Mutating a minibinder against phosphinothricin N-acetyltransferase

The target was phosphinothricin N-acetyltransferase: MPIFLRDACSFDLPTITAIYREAVLNGVASYEIAPPEQGEMAARFSAITGQGYPYIAAIDEGGSLLGYAYASAFRTRPAYRWMVEDSIYLGPEARGRGIGTLLLTELIRRCTDLGFRQMVAVIGGAHPASIALHQALGFEETGRLKGTGYKHGRWLDTMIMQRPLGDGSASDPDTSTYPGTLFKA

The starting minibinder was: SRYELTDDPDYALQRVIDQNGKEKYQVYKPEKDKPGYVVAYVYIDDDGEIRVKKVKDKSKEDPDVSAKKKGKYIIVKVKRKDGKKYTLKYKI

Backbone model:
């Protein structure tokens, strides 16, 4: 079955909300406990896209949304402005089909083209599938935060993984073309 | 009605990328209270020809979809059975 990638749009928000709700209730990728309602998800979507970060939908041939990915600021202090954090969420029927690889590959490409120099993954529960996905796409483990989440009645480790984008730290960034608008200076 | 005041188009034309990195243009029908659906795909084949592929088991509207390239634009025309016509543009 063919899979397509495109920019996520506001008409995706009901399905994005449903996918994220399932992830919050049943998984560890998000450390949220109460799933946000669609109004809050719309506000998050508008903030991310309005600041120039990519937000990508994976769809089947019929147009059904299977999963999504986006980039966001890792932290908001200005020295961090050249790095992004990736986030990937798949609907239950999209798992185990290589769709996460398609989404992350395109997210890396778009962030590289925008001039970002590092991408980080913050992997809740150190989930083996997410670690394997990121390793396959050139991320390396850079830290493990032990017992930093509590969910589903148990303590969770958080895995930090990172890869360079473009030149990484091998050249100065072009400060005249800052890709996001979150930071003042 | 108030729905018409949102300027939400009846059909959307969106660039999509397939698993091989090839670009296609999706003719999408949004729905007010449920997920929308794809009506057709438009693409430029390896010979440079515009192609339209309608999606089977779709739209009860069963619209005619045609496409052409005009300069740096893809122009898509949708004609529904009720006689309504739409022109969609995408800048390549």
């Amino acid at each position: 079955m063919p899979i397509f990638l495109r920019d996520a749009c506001s008409f995706d928000l009901p399905t994005i909300t449903a996918i994220y709700r399932e992830a919050v209730l049943n998984g560890v990728a998000s450390y949220e406990i109460a799933p946000p309602e669609q109004g809050e998800m719309a506000a998050r979507f508008s903030a991310i896209t309005g600041q120039g970060y990519p937000y990508i939908a994976a769809i089947d041939e019929g147009g059904s949304l299977l999963g999504y990915a986006y980039a966001s600021a890792f932290r908001t202090r200005p020295a961090y402005r050249w790095m992004v954090e990736d986030s990937i969420y798949l609907g239950p029927e999209a798992r185990g089909r290589g769709i996460g690889t398609l989404l992350l590959t395109e997210l890396i490409r778009r962030c590289t083209d925008l001039g970002f120099r590092q991408m980080v993954a913050v992997i809740g529960g150190a989930h083996p599938a997410s670690i394997a996905l990121h390793q396959a796409l050139g991320f390396e483990e850079t830290g493990r935060l032990k017992g930093t989440g509590y969910k589903h009645g148990r303590w969770l480790d958080t895995m930090i993984m990172q890869r360079p984008l473009g030149d990484g730290s091998a050249s100065d960034p072009d400060t005249s073309t800052y890709p996001g608008t979150l930071f003042k200076a | 009605s108030r729905y018409e005041l949102t300027d939400d188009p009846d059909y959307a034309l969106q660039r999509v990328i397939d698993q091989n990195g090839k670009e296609k243009y999706q003719v999408y029908k949004p729905e007010k209270d449920k997920p929308g659906y794809v009506v057709a795909y438009v693409y430029i084949d390896d010979d440079g020809e515009i192609r339209v592929k309608k999606v089977k088991d779709k739209s009860k509207e069963d619209p005619d979809v045609s496409a052409k390239k005009k300069g740096k634009y893809i122009i898509v025309k949708v004609k529904r059975k009720d006689g309504k016509k739409y022109t969609l543009k995408y800048k390549i």

Nothing was measured at the bench; all structures and effects on binding are computed predictions.

The first variant, Q14A, trimmed a glutamine in the binder's first strand that rested against target F11. Put simply, the binder was predicted to stick far less tightly. It could no longer be placed reliably on the target, perhaps because alanine is too short to cover that phenyl ring. The starting design remained the baseline.

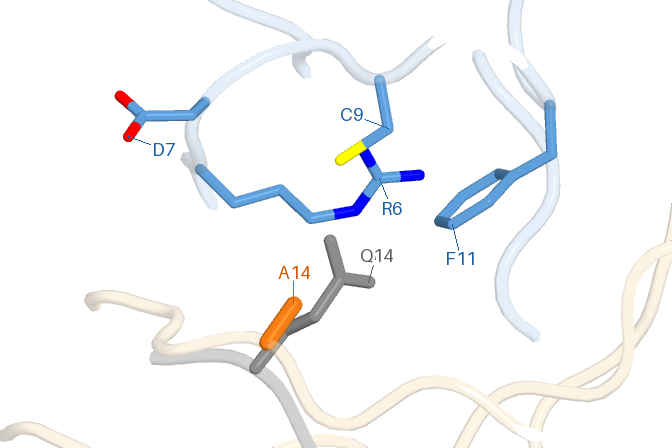
Q14A, with the old side chain in gray, the new one in orange, and target R6, D7, C9 and F11 in blue. Throughout, dashed lines are the polar contacts of just the one model drawn; some don't hold up in repeat predictions, and the text doesn't count them.

Y28L replaced a second-strand tyrosine that also lay against target F11. Carrying it, the binder formed a much weaker predicted interaction than the baseline. No convincing docking emerged, suggesting that leucine's hydrophobicity was no substitute for a flat aromatic side chain.

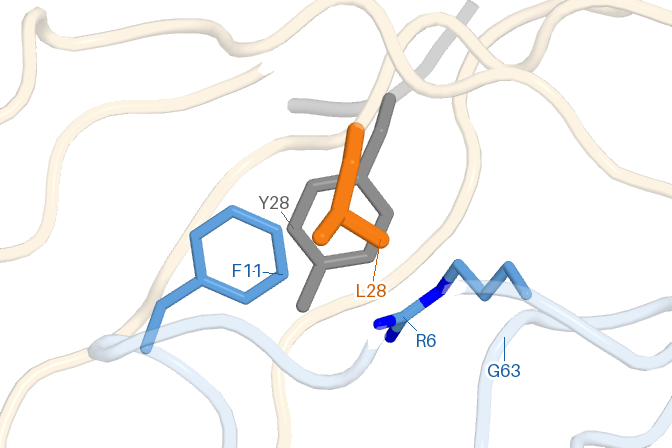
Y28L beside target R6, F11 and G63.

P35D changed a loop proline that had no lasting contact with the target. It left the predicted hold tighter and joined the baseline. The aspartate hydrogen-bonded to target T15 and the backbone of L65 while nestling against T15 and S64, and binder Y28 picked up target G63. A short carboxylate can accept hydrogen bonds that proline's ring cannot, which probably anchored the loop.

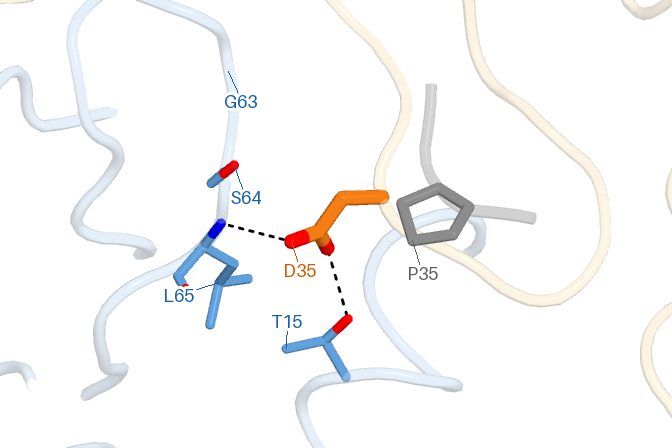
P35D with target T15, G63, S64 and L65.

Y37L swapped a third-strand tyrosine that only grazed target G62. This variant was predicted to stick much less tightly, with no dependable binding mode. So faint a contact does not explain the loss; the ring may have supported the binder's own fold.

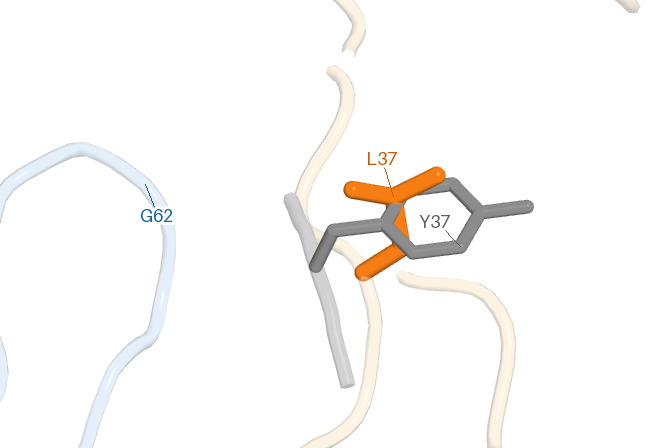
Y37L near target G62.

V38K altered the next residue, a valine that sat against target G62 and shared a backbone hydrogen bond with it. The modelled interaction was far weaker than the baseline's, and the binder's placement became uncertain. A long, charged lysine may fit this close approach poorly, and it favors strand geometry less than a beta-branched residue does.

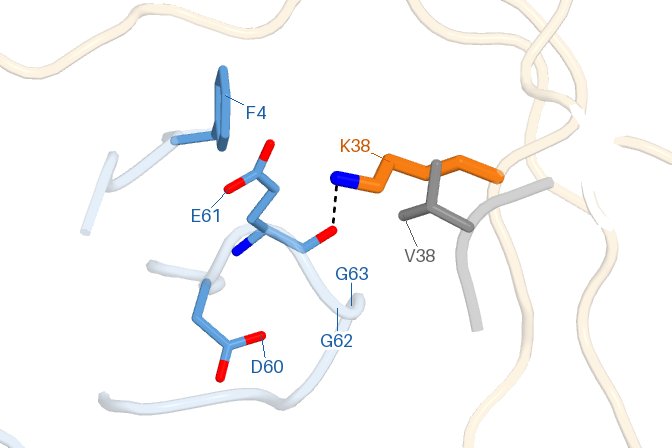
V38K facing target F4 and D60 through G63.

Y28I returned to the tyrosine that now touched target F11 and G63. It left the predicted hold far looser, again without a credible complex. Isoleucine suits strands well, so the likelier problem, as with leucine, was losing tyrosine's shape and reach.

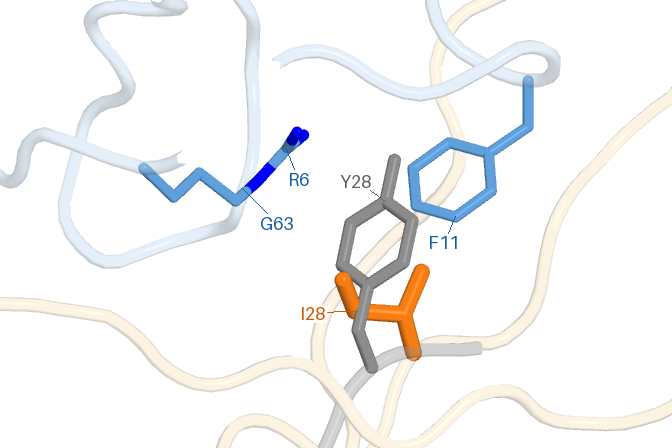
Y28I beside target R6, F11 and G63.

E4Y and D33N came together, both in loops. Binder E4 had no regular partner on the target, and D33 merely brushed target P14. The pair was predicted to make the binder stick more tightly, and both were carried forward. Y4 still made no consistent contact and N33 still only brushed P14, so the contacts do not explain the gain, and neither mutation can be credited alone.

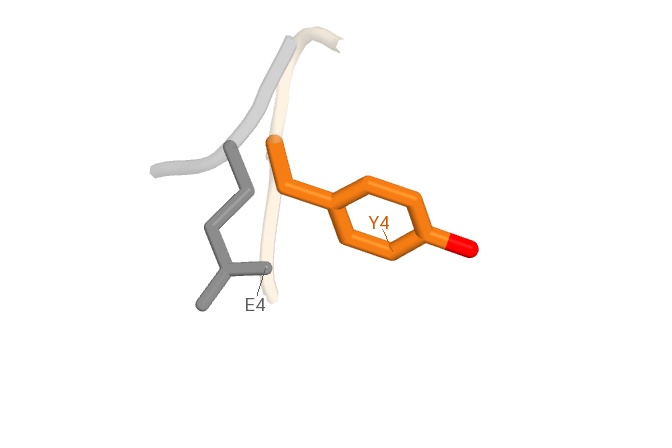
E4Y, with no target residue near enough to draw.

Q14Y and D35L were also paired. Binder Q14 lay against target R6 and F11, while D35 hydrogen-bonded to target T15 and L65. With both mutations, the computed interaction was far weaker than the baseline's, and no trustworthy arrangement appeared. Leucine cannot make aspartate's side-chain hydrogen bonds and tyrosine may have crowded its site, but their effects could not be separated.

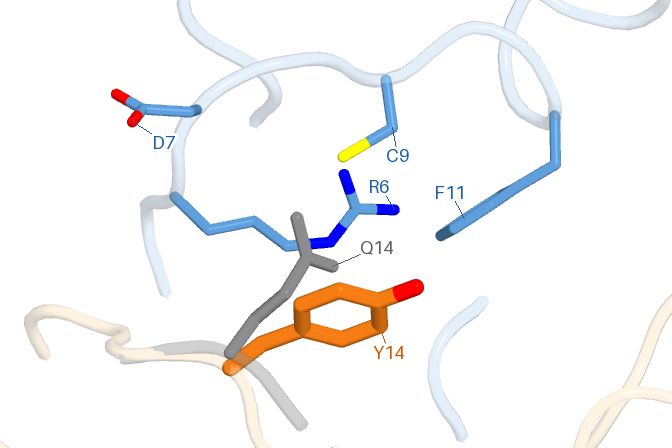
Q14Y among target R6, D7, C9 and F11.

R15Q removed a first-strand positive charge close to target R109 and R110. It left the predicted hold about as it was, and the baseline kept its arginine. The glutamine lightly touched target L5 and R6. Easing repulsion can help in general, but here the like charges apparently cost little.

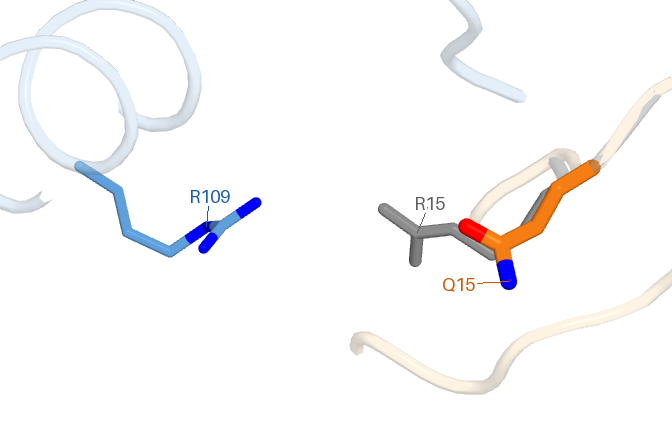
R15Q near target R109.

Y41K replaced a third-strand tyrosine that leaned on target F4 and E61 and hydrogen-bonded to the E61 backbone. The binder was predicted to stick far less tightly and had no well-defined position. Lysine might look suited to a nearby glutamate, but charge presumably could not make up for the ring's packing and the hydrogen bond.

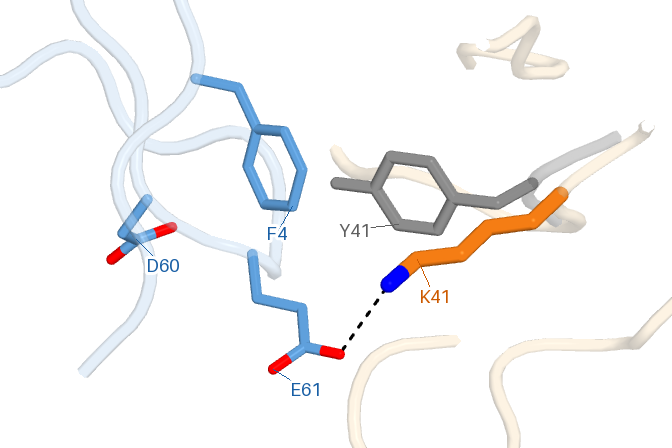
Y41K with target F4, D60 and E61.

K53N changed a fourth-strand lysine that had formed a salt bridge with target E61 at the start but by now hardly reached it. The modelled interaction roughly matched the baseline's, and the mutation was not kept. Asparagine made no persistent contact, so the lysine had probably contributed little.

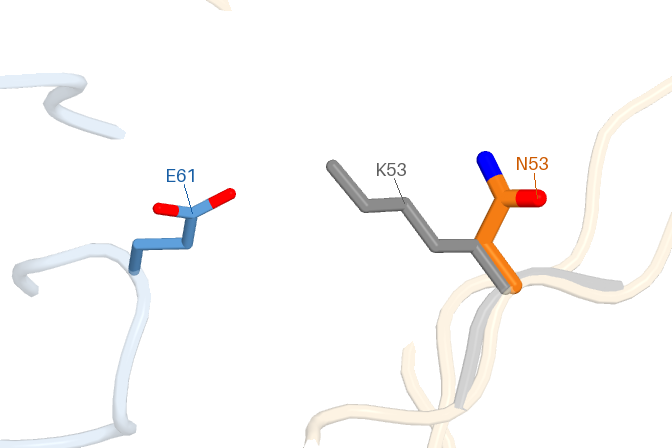
K53N near target E61.

Q19M replaced a loop glutamine that touched target I3 and L102 and hydrogen-bonded to the I3 backbone. It left the predicted hold looser. Methionine still met both residues but lacked the hydrogen bond, which points to a role for the polar amide.

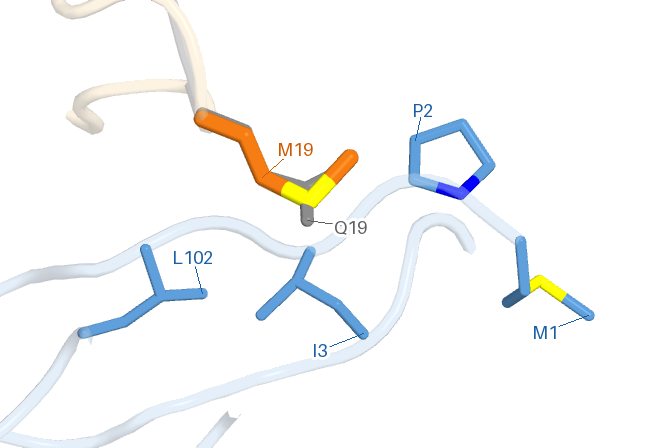
Q19M with target M1, P2, I3 and L102.

Q19Y put a ring in place of the same glutamine beside target I3 and L102. This binder was expected to stick far less tightly, and its docking was unresolved. Tyrosine also lacks the amide, and its rigid bulk was probably harder to accommodate than flexible methionine.

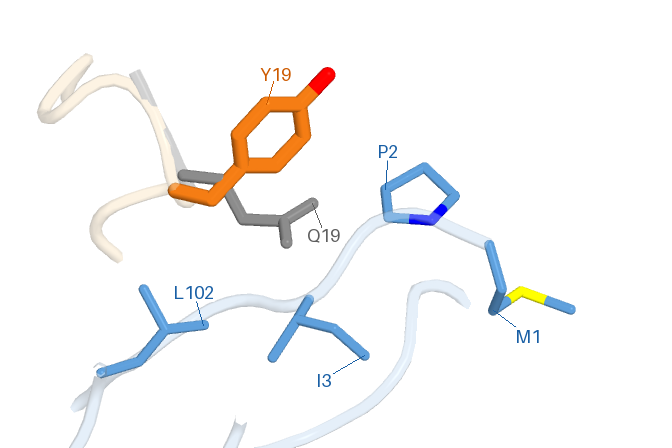
Q19Y with target M1, P2, I3 and L102.

Y28F and V38T together changed the tyrosine against target F11 and the valine against target G62. Carrying both, the binder formed a weaker predicted interaction than the baseline. T38 kept valine's contacts and added hydrogen bonds to the backbone of target E61 and G63, whereas F28 lost steady contact. Tyrosine's hydroxyl may help position its ring, though burying a polar threonine could also have been costly.

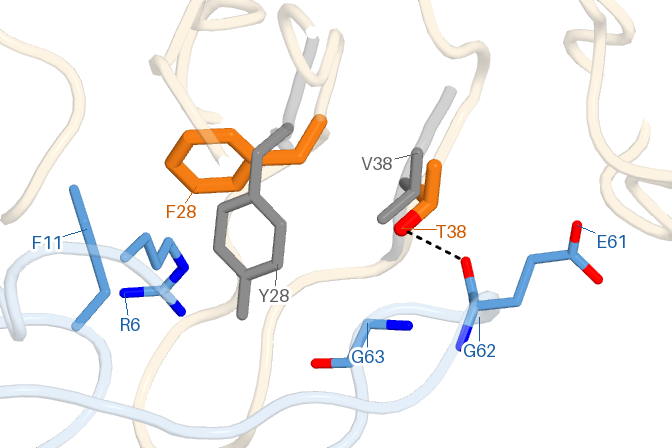
V38T and Y28F with target R6, F11 and E61 through G63.

I17A shortened a first-strand isoleucine whose backbone hydrogen-bonded to that of target L5. The predicted hold became far looser, with no reliable bound structure. Alanine has the same backbone groups, so the effect was plausibly indirect, with isoleucine keeping the strand in shape for pairing.

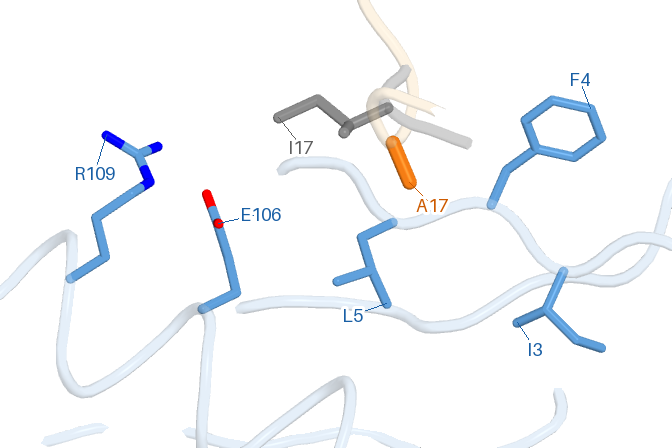
I17A laid onto the earlier design's pose, with target I3, F4, L5, E106 and R109.

D18P changed the neighboring aspartate, which rested on target F4. The binder was predicted to stick much less tightly. Proline still touched F4, binder Y3 reached target A43, and binder Q19 gained a backbone-to-backbone hydrogen bond with target I3. Those contacts do not account for the loss, but proline lacks a backbone NH and may have distorted the strand.

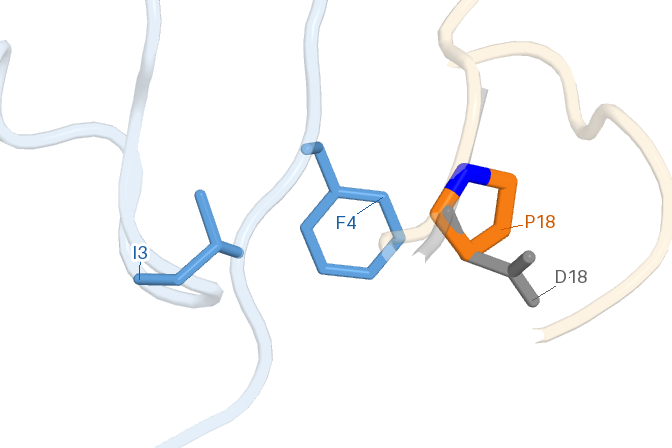
D18P beside target I3 and F4.

V55Y enlarged a loop valine that had no stable contact with the target. The modelled interaction was stronger, and this variant became the baseline. The tyrosine settled against target E61 and G62, probably because its broad ring could reach a loop that valine could not.

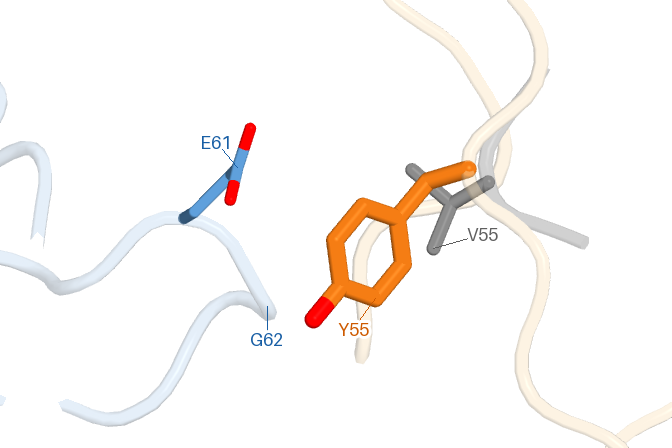
V55Y with target E61 and G62.

Y55R then exchanged that tyrosine, lying on target E61 and G62, for arginine. It left the predicted hold looser than the baseline's. Arginine touched the same residues without forming a salt bridge, and binder Y3 picked up target S10. The site seemed to reward a flat ring more than a flexible positive side chain.

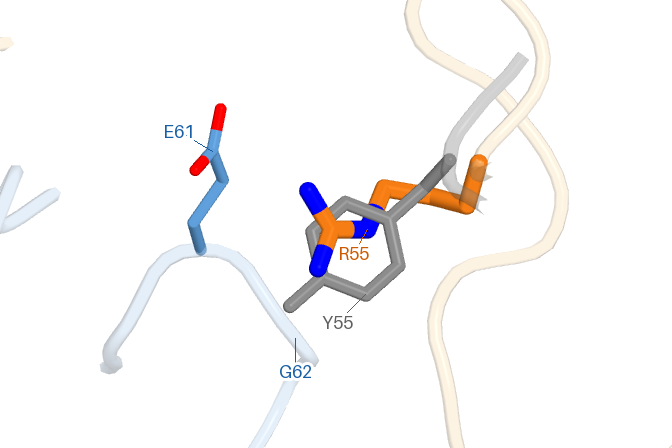
Y55R with target E61 and G62.

The best design overall carried E4Y, D33N, P35D and V55Y. It had a confidently modelled interface and was predicted to bind far better than the start. Its sequence was: SRYYLTDDPDYALQRVIDQNGKEKYQVYKPEKNKDGYVVAYVYIDDDGEIRVKKYKDKSKEDPDVSAKKKGKYIIVKVKRKDGKKYTLKYKI

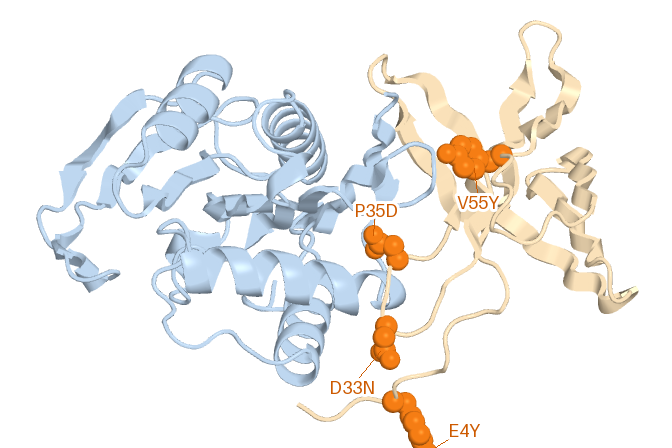
The final complex, with the target in pale blue, the binder in pale orange and the side chains that differ from the start as orange spheres.

The predictions favored a binder that laid its first strand along target I3 to R6, covered target F11 and wrapped the target's E61 to L65 loop. Along the binder's strand, that meant glutamine at 14, V16 against target F4 and R6, a strand-forming isoleucine at 17 and, just beyond, glutamine at 19, although its hydrogen bond was absent from the final model. Binder positions 28, 41 and 55 did best with tyrosine, 38 with a compact valine, and 35 with an aspartate able to hydrogen-bond to target T15 and L65. Binder Y37 was worth keeping despite its slight contact.

The predictions went against aliphatic replacements for binder Y28 or Y37, alanine at 14 or 17, proline at 18, and methionine or tyrosine at 19. Positive side chains at 38, 41 or 55 fared worse despite nearby target E61, while removing the charge at 15 or 53 changed little. Shape, aromatic packing and hydrogen bonds to the target's backbone appeared to matter more than charge matching.